The target was the SCP2 domain-containing protein from Acidimicrobiaceae bacterium.

Target sequence: MHSYRWYPPFLAGPGYRGWVSIYPFLSPSWIEQARAIHDEYKDRVDQPAESLRMNVTVTGAPFTDDLVLGHIDTTNGSVVPDDGHIDGPDVSVTLPYGLARQLLVEPLPENVMIAFMTGEIEVQGDITLMMSLQDLEASPEQQALAEEVVARLMAITE

Starting minibinder sequence: MSEEEREREERELLLFAIFFMAPIKRELRRRFREEIRKLGDPTVDEILRIFARLLKIEEGLSDEEAERIVREIEEARRRRR

Predicted starting complex, target first:
């Protein structure tokens, strides 16, 4: 880093590199951009023999009075939510908006475990059956792709 | 709900959190799965003890850091009850 002042990105002029539009987490615009990011990686993500299909309900989102309904399918190595609930999920998870955002921007293992133990994350489904699933661990290469996707998601998140 | 059922739910929630939600290295998750399979039906205390040991070995945490994490989870567990 040089000792001179940073240019504000909006003052950089043509060819500036720093500005990415940011959106409230899980807002419709955020979801649209998250899907676009995911689509860039879809041909590079392994297709595991088994997947986790999870319905997600987020309460108290600041941009709506409704529940935010989504689902996550880990078969693409993606953490990008998709709209709505699916029939026959493996598990359903309910959590408040602030916690969901915190888990994206500060993904510490203890925060996740504490949230489950306090009941802030509500889980429904056959968790015992989930423990019998095959190893869902990604290869190092697939893990690096997932980390890259998360970093891009964080870059667009207000 | 009986005390036995509550303990089972806590074990299941903790295992689900570790296997599917916690942002931990895959080596830690793989070794943790192996240890849990050996025990078959571990208690919450056994799960936390294994997790702390593997955090130190696989994630490079100090004894103090691993112990702090376990204490925070235990405190959360007590408040839930």
């Amino acid at each position: 880093m040089h000792s001179y002042r940073w240019y504000p990105p909006f003052l950089a002029g043509p060819g500036y590199r720093g500005w990415v539009s940011i959106y409230p987490f899980l807002s419709p615009s955020w979801i649209e951009q998250a899907r676009a990011i995911h689509d860039e990686y879809k041909d590079r993500v392994d297709q595991p023999a088994e997947s986790l299909r999870m319905n997600v309900t987020v309460t108290g989102a600041p941009f709506t009075d409704d529940l935010v309904l989504g689902h996550i399918d880990t078969t693409n190595g993606s953490v990008v939510p998709d709209d709505g609930h699916i029939d026959g999920p493996d598990v359903s998870v309910t959590l408040p908006y602030g916690l969901a955002r915190q888990l994206l921007v500060e993904p510490l293992p203890e925060n996740v475990m504490i949230a489950f133990m306090t009941g802030e994350i509500e889980v429904q489904g056959d968790i015992t059956l989930m423990m019998s699933l095959q190893d869902l661990e990604a290869s190092p290469e697939q893990q690096a792709l997932a980390e890259e996707v998360v970093a891009r998601l964080m870059a667009i998140t207000e | 709900m009986s005390e036995e059922e509550r303990e089972r739910e806590e074990r299941e929630l903790l295992l689900f959190a570790i296997f599917f939600m916690a942002p931990i290295k895959r080596e830690l998750r793989r070794r943790f799965r192996e240890e849990i399979r050996k025990l078959g039906d571990p208690t919450v205390d056994e799960i936390l003890r294994i997790f702390a040991r593997l955090l130190k070995i696989e994630e490079g945490l100090s004894d103090e850091e691993a112990e702090r994490i376990v204490r925070e989870i235990e405190e959360a567990r007590r408040r839930r009850r």

All structures and binding effects described here were computed, and none was measured in an experiment.

The first variant carried L13F in binder helix 1, where the leucine lay against target V123. It scored far below the starting design, which remained the baseline. No reliable binding pose emerged, possibly because the larger, rigid ring did not fit the space that leucine had occupied.

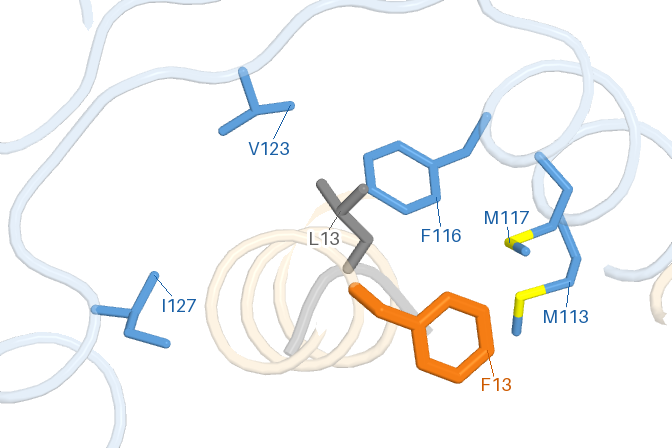
Binder L13F near target F116, M117 and V123, with the old side chain gray, the new one orange and target residues blue. In every panel, a dashed line is a polar contact in that particular model; the text goes by what most predictions agree on, which may be fewer bonds.

I24R, in the loop after helix 1, replaced an isoleucine that touched target P109. The modelled interaction became much stronger, and this variant became the baseline. R24 hydrogen-bonded to the backbone of target V105 and lay along P107, V150 and M154, while binder F16 gained target M130 and binder F20 gained M54 and L95. Arginine probably suited the site because its long aliphatic stem could cover nonpolar residues while its tip reached a backbone carbonyl.

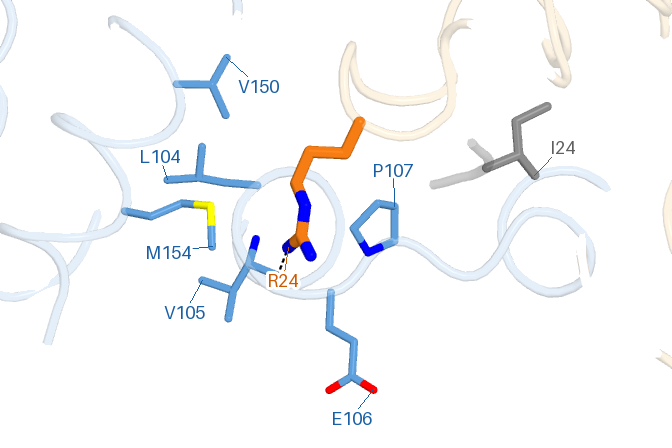
I24R among target V105, P107, V150 and M154, with the old binder overlaid on the new pose.

Next, F16A/E72R altered helices 1 and 4. F16 had nestled among target V91, V93, F116, V123, I127 and M130, and E72 had touched I114. The modelled interface deteriorated, and neither substitution was kept. A16 reached only F116 and M130, whereas R72 still met I114. An underfilled hydrophobic pocket was the likelier cause, although the substitutions were not tested separately.

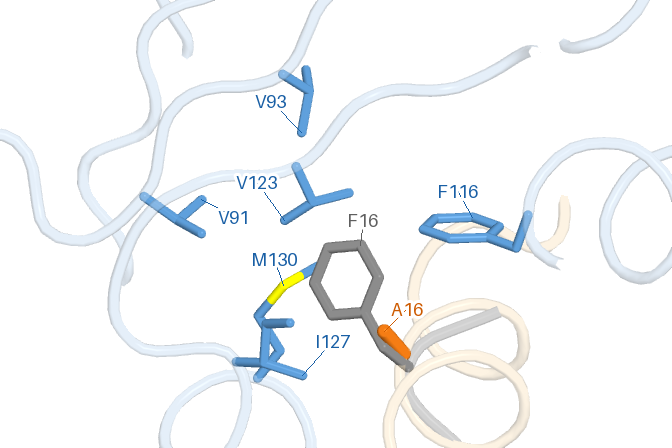
F16A amid target V91, V93, F116, V123, I127 and M130.

In helix 2, R26Y replaced an arginine that formed a salt bridge with target E147. The substitution was predicted to be tolerated, without benefit, and the baseline stood. Y26 rested against target Q143, a contact that may have offset the lost charge pair.

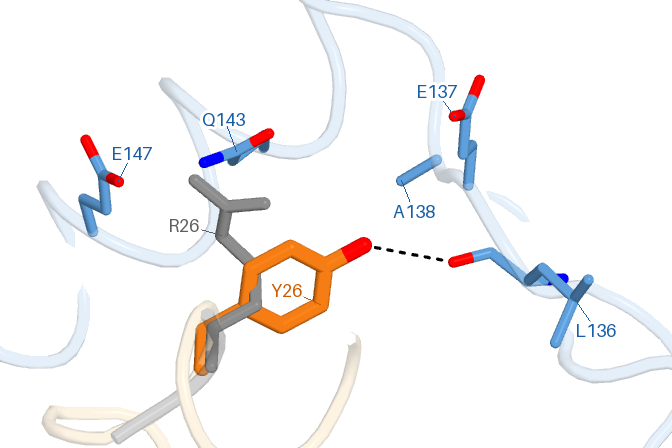
R26Y beside target Q143 and E147.

L14M/R33N changed a helix 1 leucine touching target M117 and a helix 2 arginine touching Q134. This variant scored far above the baseline and replaced it. M14 spanned target M113 and M117, and N33 hydrogen-bonded to D135. Binder L55 and I69 also picked up target E110 and I114, respectively. Flexible methionine may have conformed better to the nonpolar target helix, and asparagine offered a short polar partner for D135, but their contributions could not be separated.

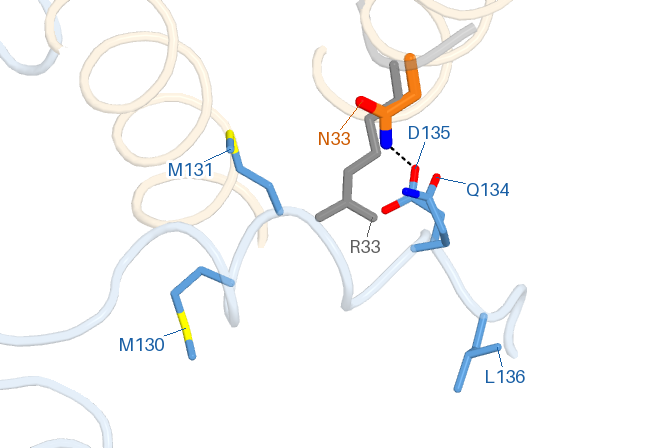
R33N beside target Q134 and D135.

Binder L61, a loop residue in contact with target E110, was the site of L61F. The modelled interaction was essentially unchanged, and leucine was retained. F61 touched the same glutamate and nothing new, so the ring apparently had little to add.

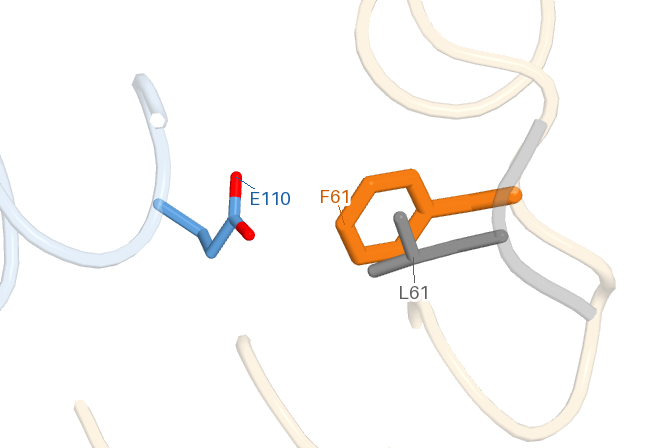
L61F next to target E110.

E59D shortened a helix 3 side chain that rested on target P109. It was predicted to be damaging and was not adopted. D59 kept the proline contact, but its carboxylate sat near that of target E110, and the contacts of binder L55 with E110 and binder I69 with I114 disappeared. The shorter side chain may have had less freedom to ease the repulsion.

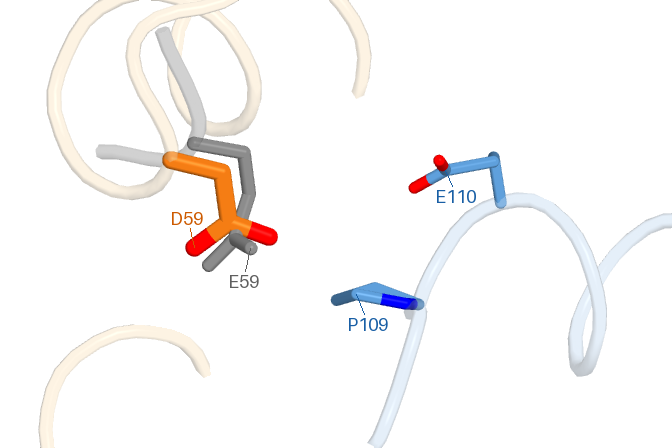
E59D near target P109 and E110.

R30K exchanged basic residues in helix 2, where the arginine only grazed target D135 and E137. The variant scored level with the baseline and was set aside. K30 formed a salt bridge with E137, but such pairs on a protein surface often yield little because both charges are already well hydrated.

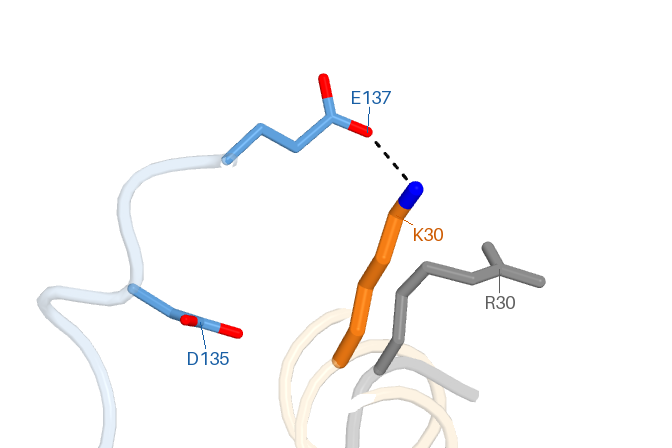
R30K near target D135 and E137.

In helix 4, I69L replaced an isoleucine lying against target E110 and I114. The modelled interface neither improved nor deteriorated, so I69 stayed. Leucine touched the same residues, suggesting that either branching pattern fitted here.

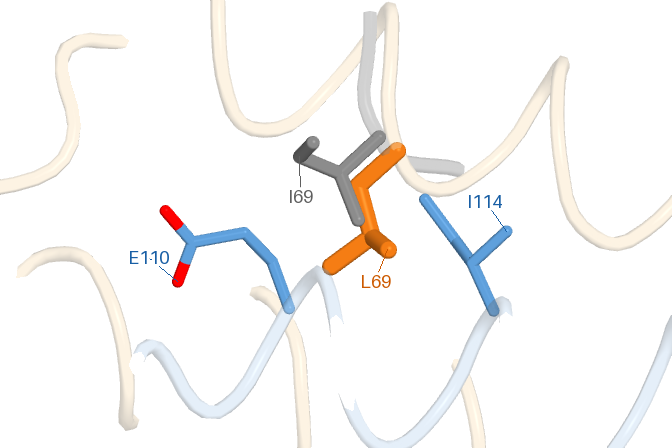
I69L against target E110 and I114.

Further along helix 4, A76I enlarged a residue that faced target M117 and T118. The variant scored far below the baseline and was dropped. The model could not place the binder with confidence. Isoleucine branches right beside the backbone, and bulk at that point may have kept the helix from seating against the target.

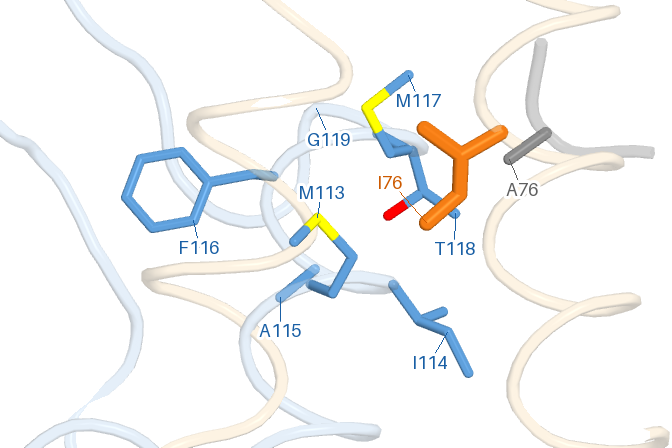
A76I near target M117 and T118, with the variant overlaid on the earlier pose.

F19N/R26Y combined a substitution in helix 1, where F19 touched target L52, with a return to position 26, where arginine now touched Q143. The pair was predicted to be advantageous and was carried forward. N19 merely brushed target M130 and M131, while Y26 lay on Q143 and hydrogen-bonded to the backbone of A138. Binder R37 also gained a salt bridge with target E137, and binder M21 and P23 reached P107 and A146, respectively. Because R26Y alone had been neutral on an earlier baseline, removing the ring at position 19 may have let this region settle differently, though F19N was never tested alone.

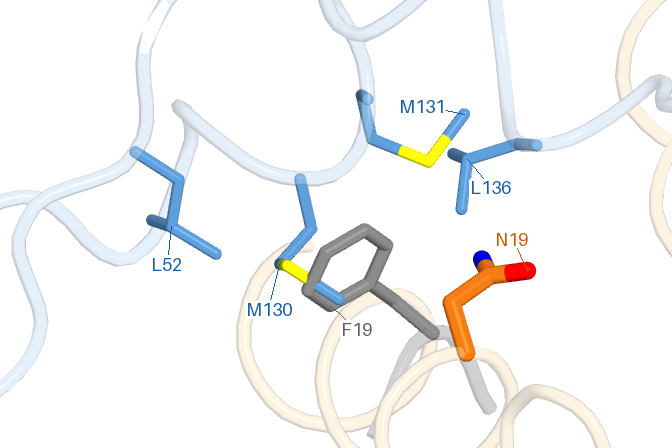
F19N near target L52, M130 and M131.

K25R, in the loop after helix 1, replaced a lysine that formed a salt bridge with target E106 and lay across P107 and P109. The modelled interaction weakened, and lysine was kept. R25 held only the P109 contact, and the bridge from binder R37 to target E137 was also lost. Although the charge was conserved, the broader guanidinium group probably fitted this target loop less well.

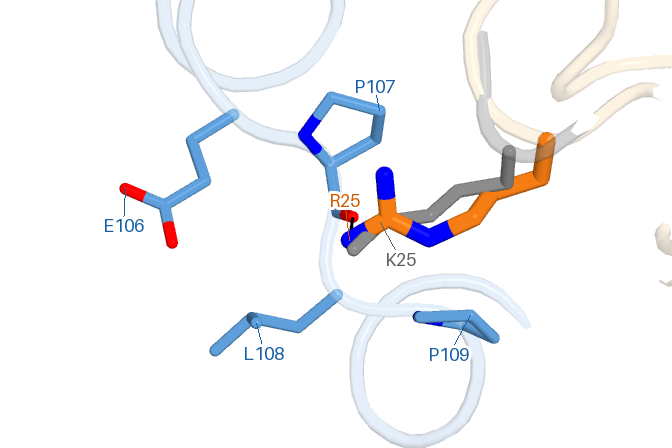
K25R alongside target E106, P107 and P109.

Y26F/A76Q removed the hydroxyl from Y26, which contacted target Q143 and the A138 backbone, and lengthened A76, which faced M117 and T118. The pair was predicted to be tolerated but offered no gain and was not retained. F26 lost the hydrogen bond and touched L136 and Q143, while Q76 kept alanine's partners. Barring compensation between the substitutions, the hydroxyl seemed dispensable, and the trouble with isoleucine at position 76 appeared to be shape more than size.

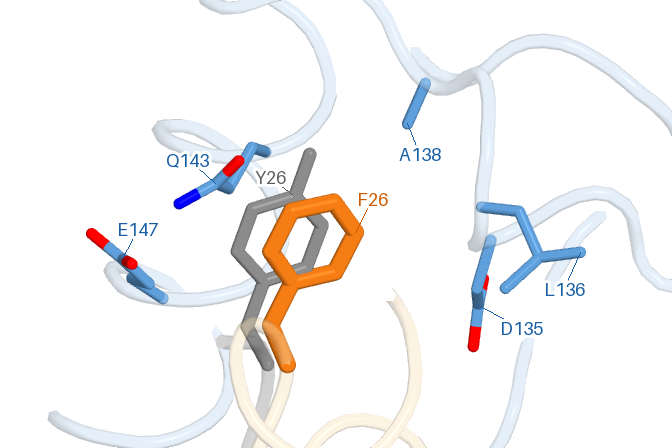
Y26F near target L136, A138 and Q143.

L28D placed an acid in helix 2, where leucine had rested on target P109. This variant scored below the baseline and was discarded. D28 made no persistent contact with the target, and the pose shifted, separating binder L13 from target M117 and binder F16 from V91. The nonpolar contact with the proline had probably helped hold the binder in register.

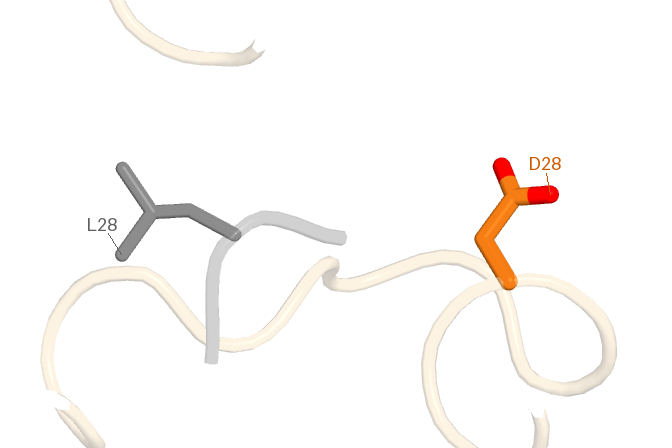
L28D, with the old binder overlaid on the new pose and no target residue near enough to be drawn.

L13K/Y26G changed L13, by then touching target F116 and M117, together with Y26, which contacted Q143 and the A138 backbone. The modelled interface deteriorated, leaving the baseline in place. K13 retained only F116, G26 had no lasting partner, and binder R24 lost its hydrogen bond to target V105. Either a charge on a hydrophobic surface or a helix-destabilizing glycine in place of the ring could have been responsible.

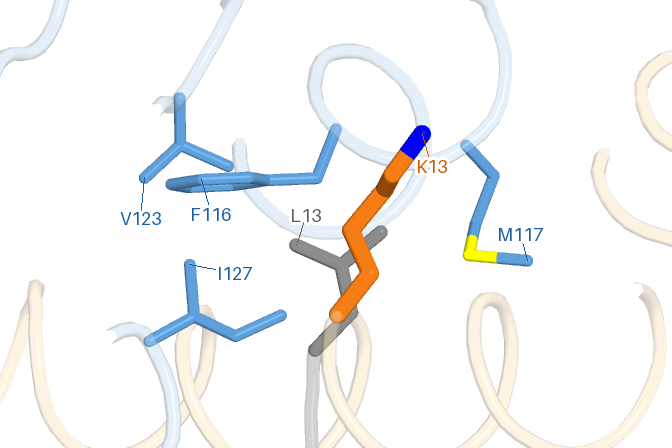
L13K near target F116 and M117.

F20I/M21N altered neighbors at the end of helix 1. F20 had contacted target M54, V93, L103 and F116, and M21 had covered P107, P109 and V112. The modelled interaction became much weaker, and the pair was rejected. I20 reached only L103, N21 skimmed L103, P107 and Q134, and binder F16 lost target V91 and V93. Both substitutions removed nonpolar bulk from the center of the interface, so either or both may have caused the loss.

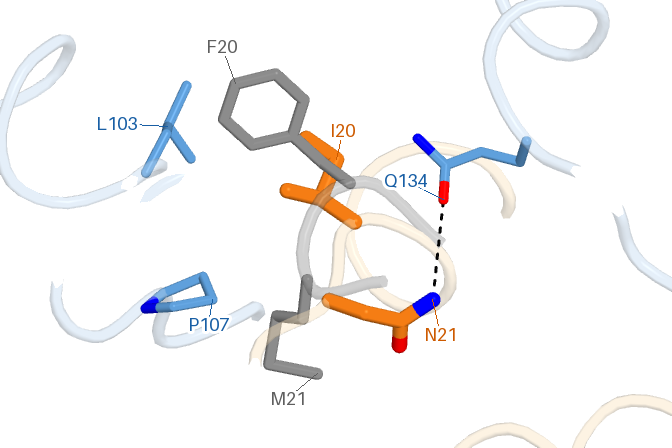
F20I/M21N near target L103, P107 and Q134, with the old binder overlaid on the new pose.

The best design overall carried L14M/F19N/I24R/R26Y/R33N. It scored far above the starting design, and its interface was predicted with confidence.

Final sequence: MSEEEREREERELMLFAINFMAPRKYELRRRFNEEIRKLGDPTVDEILRIFARLLKIEEGLSDEEAERIVREIEEARRRRR

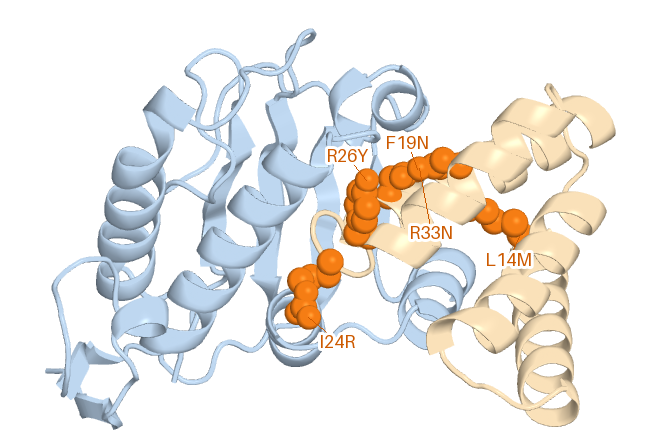
The final complex, with the target pale blue, the binder pale orange and side chains that differ from the start as orange spheres.

Taken together, the predictions favored a binder that filled the target's hydrophobic surface from helix 1. Aromatic F16 and F20 occupied the region around target V93 and F116, flanked by flexible nonpolar side chains: L13 and M14 toward target M117, and M21 toward P107 and P109. In the following loop, the predictions favored arginine at position 24 to reach the target backbone at V105 and lysine at 25 to pair with E106, supported by leucine at 28 against P109. Asparagine at 19 and 33, tyrosine at 26 and methionine at 14 were favored only as parts of paired substitutions, and binder positions 30, 61 and 69 accepted conservative changes without gain.

The predictions argued against a ring at binder position 13, a β-branched residue at 76, arginine at 25 and aspartate at 28 or 59. With less certainty about the individual positions, they also disfavored shrinking F16 or F20, placing charged or polar residues at 13 or 21, and glycine at 26.